Researcher: The site on this alphaproteobacterial DUF4160 domain-containing protein spans helix, strand and loop, and mixes greasy side chains with polar and acidic ones. How can a nanobody cover the former while accommodating the latter?

The target sequence is: MPTVLTIRNIRVAIYTNDHPPPHVHALKGNQAEARFKLNCPEGPVELWDHEGFRLSELNEISAAITDHLGDICRKWREIHG

The starting nanobody is: QVQLVESGGGLVQAGDSLRLSCAASGRTDSIKEMAWFRQAPGKEREFVAAIFWDDGSTYYADSVRGRFTISKDNAKNTVNLRMNSLKSEDTAIYYCAALDEILLLEEQIKRNAAYWGQGTQVTVSS

The two are predicted to dock like this:
């Protein structure tokens, strides 16, 4: 599970045993989980589902993924590609 | 194949309240997020508020937080915007938007909205 971003206690990762469409998982320990669809290569980053996050956290995660989208899409392609 | 019709605009005085409605019709089963934008003369259309259709989560532009409330009525395929404590800077044409995806960034919502209404005028006088 390669980590592609960390935001304080939130880890954003690509699951190696996963499938299309390109997406990432955001985890806050065992308290919260969300999935974001990447829509590679250009976005927009889309919230797929979530549990346990506040909306402000989801917004922050989406902005961070967007800022690094090119690298994250490349990493997805390297892993699943 | 979705039409959005806004209503409820009008002329009010500063400090007053208004309630806008946006009725969605057509093939509405694909809608996942609805939003309000507004456009003052000479300015770009700006984000006001959004609501996720499934779980009802809401968020707001800083300029309206605490004064405006977005809500939905699933039975009527309607989203509402209750505007309290109106100020002259709230004067604008208010547009309803619908998306077939959930986006969290205001500029992405604006660029990727699948449907727009024709707008309803809100004018706040001193």
């Amino acid at each position: 599970m390669p980590t592609v971003l960390t935001i304080r206690n939130i880890r954003v990762a690509i699951y190696t045993n996963d499938h299309p469409p390109p997406h990432v998982h955001a985890l806050k320990g065992n308290q919260a989980e969300a999935r974001f669809k990447l829509n590679c290569p250009e976005g927009p980053v889309e919230l797929w589902d979530h549990e346990g996050f506040r909306l402000s956290e989801l917004n922050e995660i989406s902005a961070a993924i967007t800022d690094h989208l090119g690298d994250i899409c490349r990493k997805w392609r390297e892993i699943h590609g | 194949q979705v039409q959005l019709v806004e209503s409820g605009g009008g002329l009010v005085q500063a400090g007053d309240s208004l309630r806008l409605s946006c009725a969605a019709s057509g093939r509405t089963d694909s809608i996942k997020e609805m939003a309000w934008f507004r456009q003052a003369p000479g300015k770009e259309r700006e984000f006001v508020a959004a609501i996720f259709w499934d779980d009802g989560s809401t968020y707001y532009a800083d300029s309206v937080r605490g004064r405006f409330t977005i809500s939905k009525d699933n039975a009527k395929n309607t989203v509402n915007l209750r505007m309290n404590s109106l100020k002259s800077e709230d004067t604008a044409i208010y547009y309803c938007a619908a998306l077939d995806e959930i986006l969290l960034l205001e500029e992405q919502i604006k660029r990727n909205a699948a449907y727009w209404g024709q707008g309803t005028q809100v004018t706040v006088s001193s």

Modeller: Every structure and effect here is a prediction, with no binding measurements behind it. Numbering runs sequentially along each chain, without an antibody scheme. The nanobody's CDR3 lies across the target's loop residue Pro44, strand residues Glu46 and Leu47, and a helix from Leu58 to Thr66. CDR2 meets target Leu55 on that helix.

Researcher: The starting design is our baseline. Its Glu101, in CDR3, rests against target Glu46, acid beside acid. What does Glu101→Tyr do?

Modeller: It is predicted to weaken binding. The complex has no reliable placement, so there are no new contacts to interpret. Removing the like charge is apparently not enough by itself.

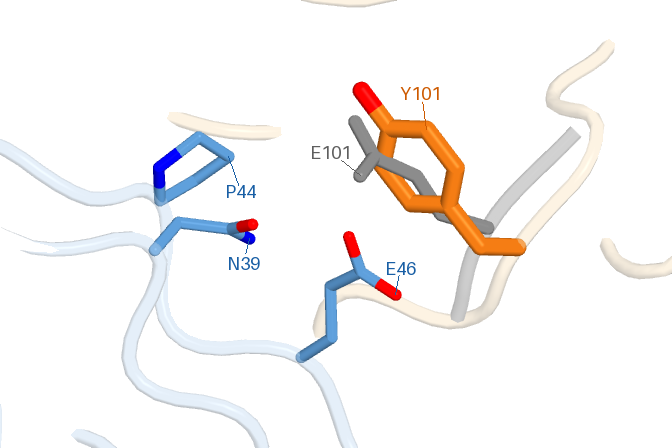
Glu101→Tyr near target Asn39, Pro44 and Glu46, with the old side chain gray, the new one orange and target residues blue. In every panel, a dashed line is a polar contact in that particular model; the text goes by what most predictions agree on, which may be fewer bonds.

Researcher: And Glu101→Asp, putting a shorter acid beside target Glu46?

Modeller: Predicted binding weakens sharply, and the nanobody's position becomes uncertain. Aspartate may keep the repulsion while giving up some of glutamate's reach for packing.

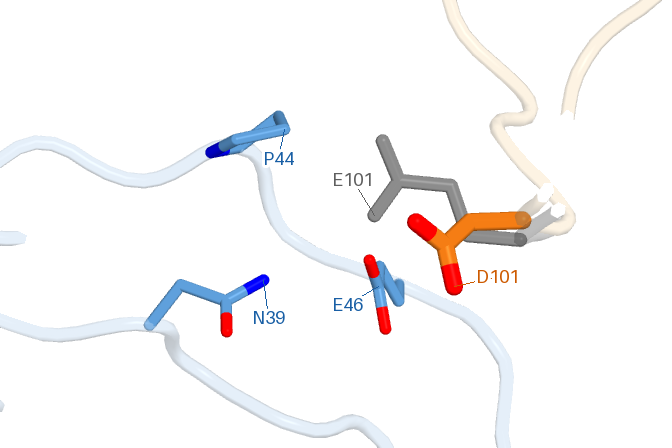
Glu101→Asp with target Asn39, Pro44 and Glu46.

Researcher: Binder Ser57, in CDR2, only grazes target Leu55. What about Ser57→Lys?

Modeller: That candidate is predicted to weaken binding greatly, and it yields no dependable arrangement. A long, charged side chain may be hard to accommodate beside leucine.

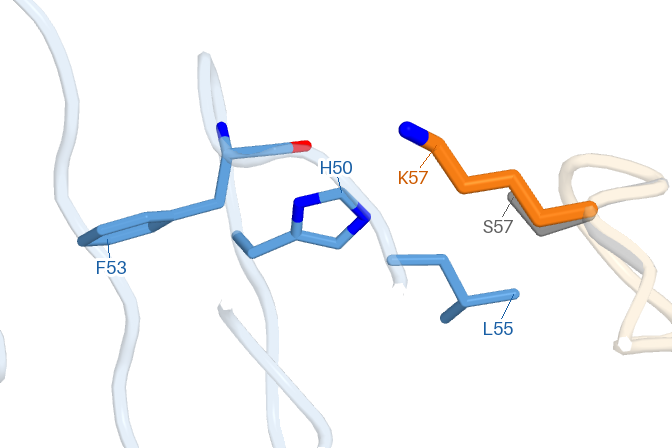
Ser57→Lys laid onto the baseline's pose, with target His50, Phe53 and Leu55.

Researcher: Binder Phe52 leans on target Leu55, while binder Ile102 contacts target Leu47 and hydrogen-bonds to it, backbone to backbone. How does Phe52→Ile + Ile102→Pro fare?

Modeller: The pair is predicted to weaken binding, with no trustworthy docking. Proline lacks an amide hydrogen and restricts the backbone, which could disturb the pairing with Leu47. Losing the aromatic ring could also matter, and the effects can't be separated.

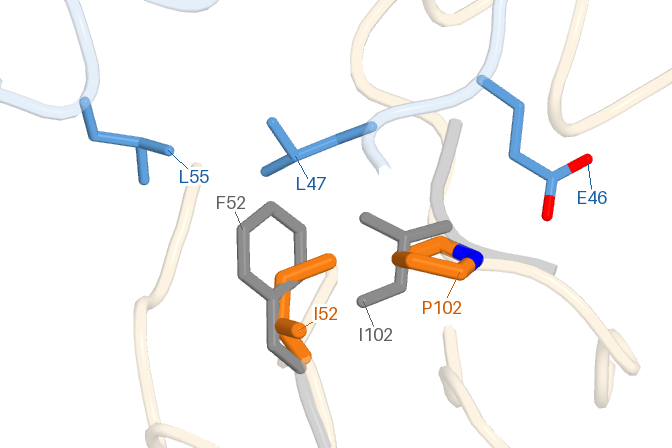
Phe52→Ile + Ile102→Pro laid onto the baseline's pose, with target Glu46, Leu47 and Leu55.

Researcher: What if the binder's acid against target Glu46 becomes a plain ring, Glu101→Phe?

Modeller: Predicted binding is about unchanged, so the baseline stays. Phe101 still lies against Glu46. Relief from repulsion may be offset by covering a carboxylate with a nonpolar group. The contacts don't explain why tyrosine does worse.

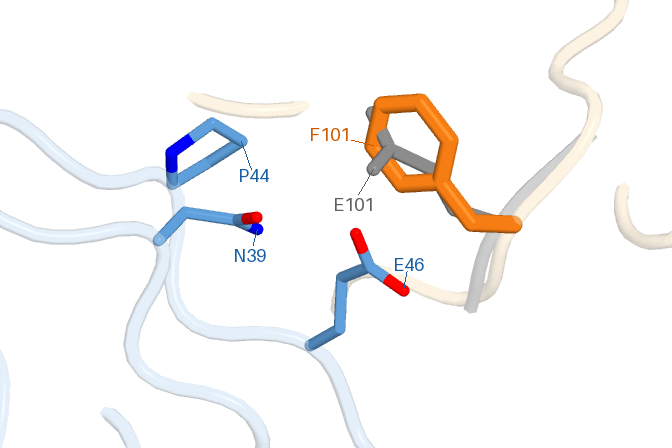
Glu101→Phe alongside target Asn39, Pro44 and Glu46.

Researcher: Gln108, in CDR3, sits against target Pro44. What happens with Gln108→Trp?

Modeller: It makes little difference to predicted binding and isn't kept. Tryptophan retains Pro44 and also reaches target Thr66, so touching more of the target need not bring a gain.

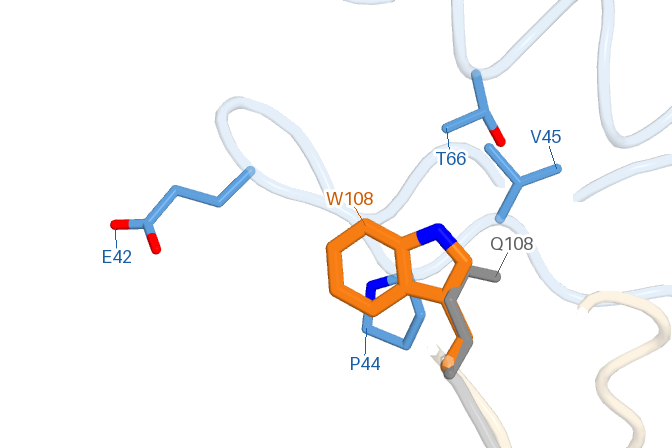
Gln108→Trp with target Glu42, Pro44, Val45 and Thr66.

Researcher: Binder Thr58, in CDR2, has only a glancing contact with target Leu55. What about Thr58→Ser?

Modeller: This swap is predicted to strengthen binding and enters the baseline. Serine touches Leu55 just as lightly, so that contact offers no explanation. Dropping the methyl group might let CDR2 settle differently.

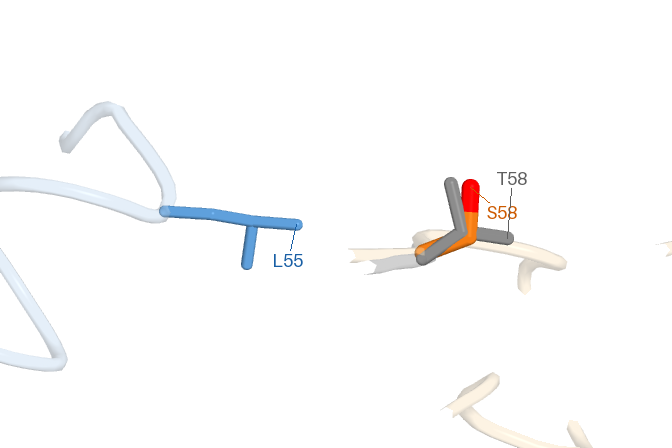
Thr58→Ser beside target Leu55.

Researcher: Binder Tyr59 lies against target Leu55, and binder Leu105 against Ala63 and Thr66 on the same helix. What comes of Tyr59→Gly + Leu105→Tyr?

Modeller: Together they are predicted to weaken binding severely, leaving the binding mode unresolved. Glycine removes a ring from Leu55, while tyrosine may be too bulky against the helix. Either or both could be responsible.

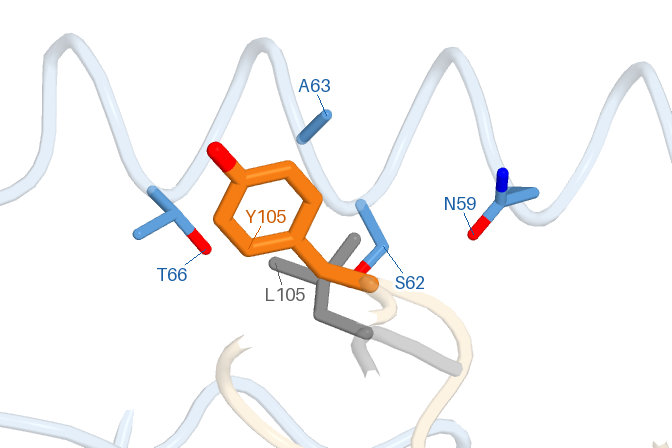
The Leu105→Tyr swap with target Asn59, Ser62, Ala63 and Thr66.

Researcher: The binder still has Glu101 against target Glu46. What does Glu101→Lys give?

Modeller: It is predicted to strengthen binding greatly, and Lys101 joins Ser58 in the baseline. Lysine keeps the contact with Glu46 and replaces a like charge with an opposite one. No specific salt bridge is evident, but electrostatic attraction is a reasonable inference, since neither uncharged ring helps and the shorter acid hurts.

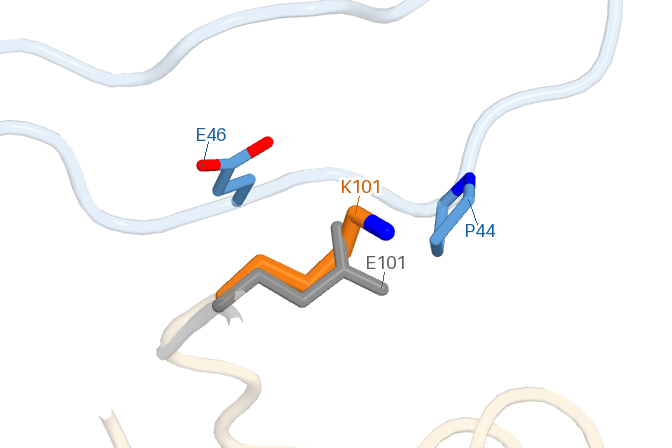
Glu101→Lys next to target Pro44 and Glu46.

Researcher: Binder Asp55, in CDR2, brushes target His50, and binder Leu105 covers target Ala63 and Thr66. How about Asp55→Phe + Leu105→Ala?

Modeller: This candidate is predicted to weaken binding substantially. Phe55 settles against His50, but Ala105 has no stable contact with the target. Binder Phe52 also loses a contact it has in this baseline with target Leu47, and binder Leu104 loses its backbone hydrogen bond to target Asn59. Shrinking Leu105 may loosen the hold on the helix, though Phe55 could contribute.

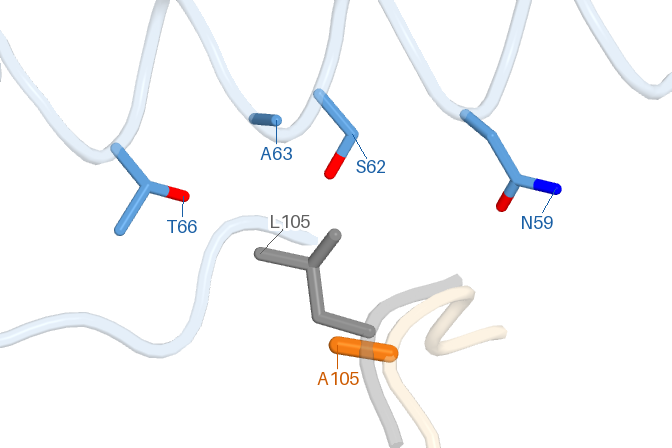
The Leu105→Ala swap facing target Asn59, Ser62, Ala63 and Thr66.

Researcher: Binder Ser57 now rests on target Leu55. Binder Leu104 nestles among target Leu47, Leu58, Asn59 and Ser62, with that hydrogen bond to Asn59. What about Ser57→Pro + Leu104→Phe?

Modeller: The prediction is much weaker binding. Pro57 makes no lasting target contact. Phe104 keeps leucine's neighbours and adds target Leu55, and binder Lys101 reaches target Pro44, but the hydrogen bond is gone. The ring may shift the backbone, or proline may distort CDR2; this pair can't tell us which.

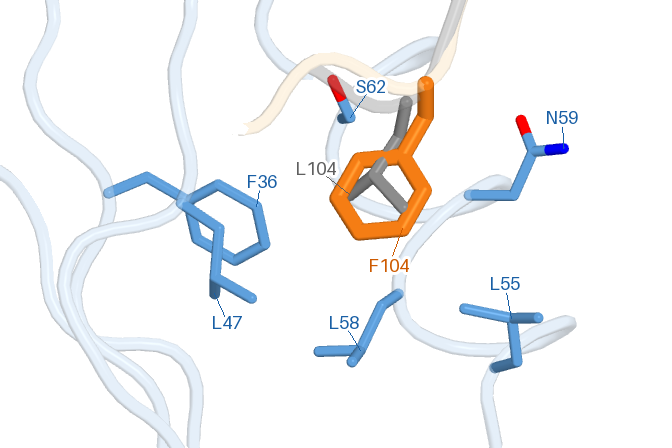
The Leu104→Phe swap among target Phe36, Leu47, Leu55, Leu58, Asn59 and Ser62.

Researcher: Suppose binder Gln108, against target Pro44, becomes an acid: Gln108→Asp?

Modeller: Predicted binding stays roughly level, and the baseline stands. Asp108 still meets Pro44, while binder Leu105 adds target Ser62. With tryptophan and aspartate each tolerated, this position seems undemanding.

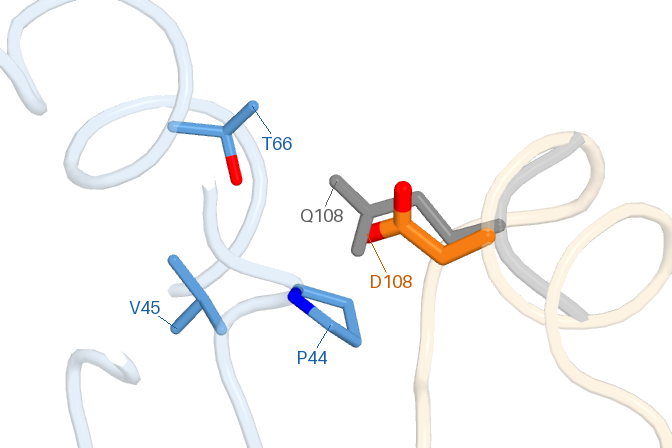
Gln108→Asp near target Pro44, Val45 and Thr66.

Researcher: Binder Lys101 contacts target Glu46, and binder Gln108 contacts target Pro44. What follows from Lys101→Ile + Gln108→Phe?

Modeller: Binding is predicted to weaken markedly, and no credible complex emerges. Losing the positive charge beside Glu46 is a plausible cause, given the tolerance at binder position 108, but neither swap appears alone.

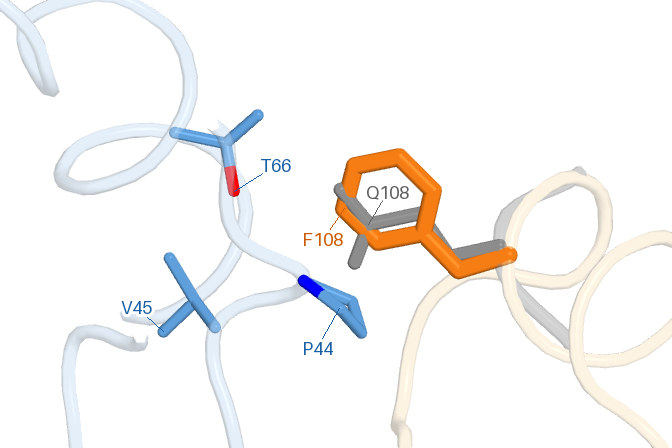
The Gln108→Phe swap with target Pro44, Val45 and Thr66.

Researcher: Binder Ile102 meets target Leu47 through both packing and a backbone hydrogen bond. What does Ile102→Leu do?

Modeller: It leaves predicted binding essentially where it is, so the baseline keeps isoleucine. Leu102 preserves both interactions. A similarly sized hydrophobic side chain on an ordinary backbone seems to serve equally well.

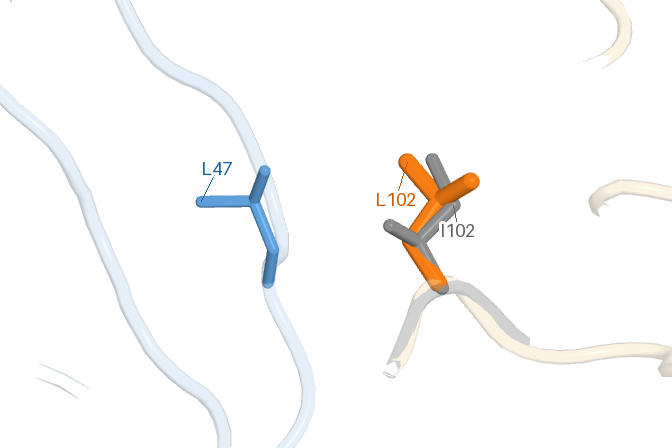
Ile102→Leu against target Leu47.

Researcher: Binder Phe52 spans target Leu47 and Leu55. How does Phe52→Gln fare?

Modeller: That single swap is predicted to weaken binding a great deal. Glutamine only skims the two leucines, and binder Leu104 loses its hydrogen bond to target Asn59. The ring probably covers this greasy patch and helps seat CDR3, which a flexible polar side chain does poorly.

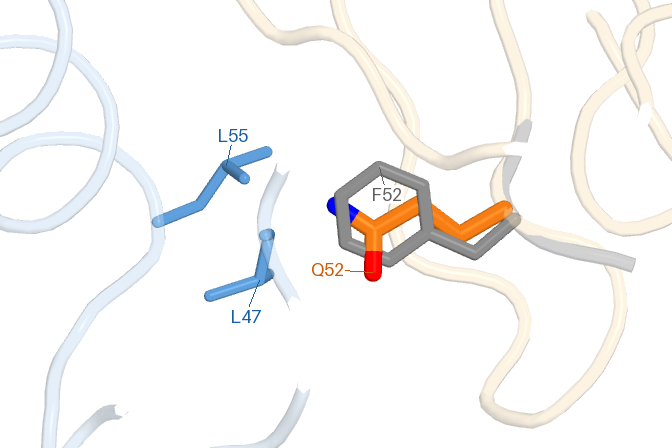
Phe52→Gln with target Leu47 and Leu55.

Researcher: Take binder Ile102, paired with target Leu47, and binder Leu105, on target Ala63 and Thr66. What about Ile102→Leu + Leu105→Lys?

Modeller: Here predicted binding weakens steeply. Leu102 holds its contacts, but Lys105 makes only faint contact with target Asn59 and Ala63, and binder Leu104's hydrogen bond disappears. Since Leu102 alone is neutral, lysine is the likely cause. This stretch of helix offers it no acidic partner and seems to prefer a compact hydrophobic cover.

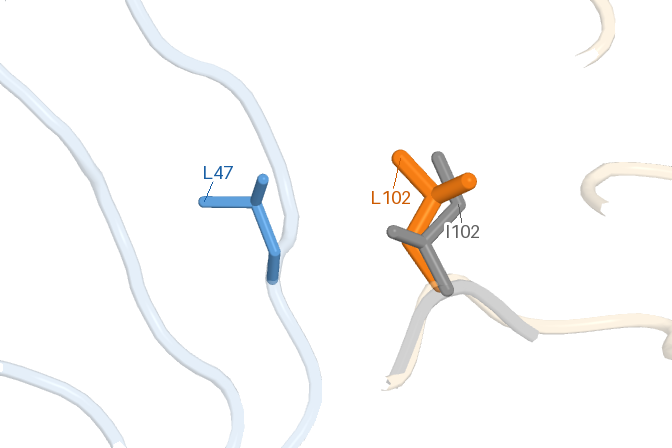
The Ile102→Leu swap from this pair, beside target Leu47.

Researcher: Binder Tyr59 rests on target Leu55, and binder Ile102 on target Leu47. What comes of Tyr59→Phe + Ile102→Leu?

Modeller: The combination is predicted to strengthen binding, and both swaps enter the baseline. Phe59 stays on Leu55, and Leu102 keeps its packing and hydrogen bond. Binder Lys101 gains target Pro44, and binder Leu105 gains target Ser62. Leu102's neutrality alone suggests that shedding the hydroxyl suits the greasy Leu55, but Phe59 never appears by itself, so the gain may need both.

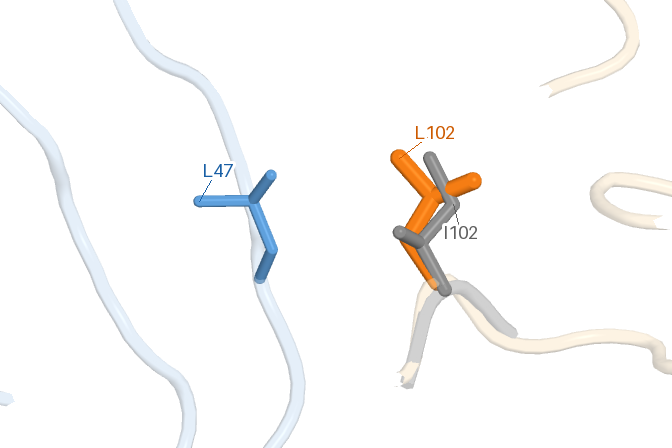
The Ile102→Leu swap that accompanies Tyr59→Phe, with target Leu47.

Researcher: Which design comes out best overall?

Modeller: The one carrying Thr58→Ser + Tyr59→Phe + Glu101→Lys + Ile102→Leu. It is predicted to bind far more strongly than the start, with a confidently modelled interface.

Its sequence is: QVQLVESGGGLVQAGDSLRLSCAASGRTDSIKEMAWFRQAPGKEREFVAAIFWDDGSSFYADSVRGRFTISKDNAKNTVNLRMNSLKSEDTAIYYCAALDKLLLLEEQIKRNAAYWGQGTQVTVSS

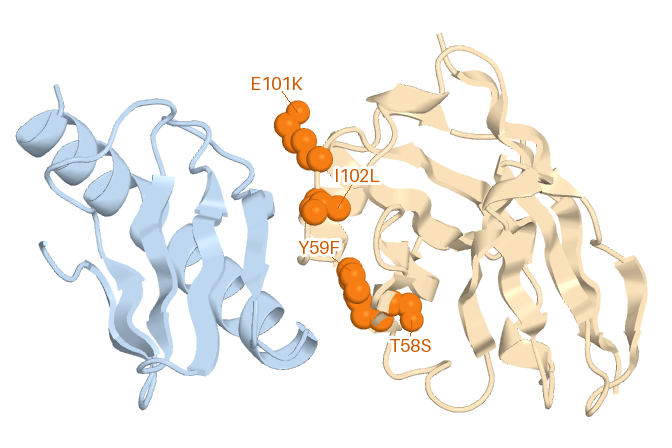
The whole final complex, with the target pale blue, the binder pale orange and side chains that differ from the start as orange spheres.

Researcher: So what does this target want from a binder?

Modeller: The predictions favor a positive charge beside target Glu46, supplied by binder Lys101, and hydrophobic cover for the target's leucines. In CDR2, that means Phe52 across target Leu47 and Leu55, with Phe59 also on Leu55 and small serines at binder positions 57 and 58.

In CDR3, they favor leucine or isoleucine at 102, its backbone paired with target Leu47. Binder Leu104 sits between strand and helix, hydrogen-bonded to target Asn59, and binder Leu105 covers target Ser62, Ala63 and Thr66. Binder Leu103 and Asn112 also meet target Pro44 but are never varied, while binder position 108 accepts quite different side chains.

The predictions disfavor an acid at binder position 101, glutamine at 52, and lysine at 57 or 105. Proline at 57 or 102, glycine at 59, and resizing the leucines at 104 or 105 also look risky, though that evidence comes only from paired swaps. Extra contact area alone is no dependable gain, and the modelled interface fares poorly in each candidate that visibly loses the hydrogen bond to target Asn59.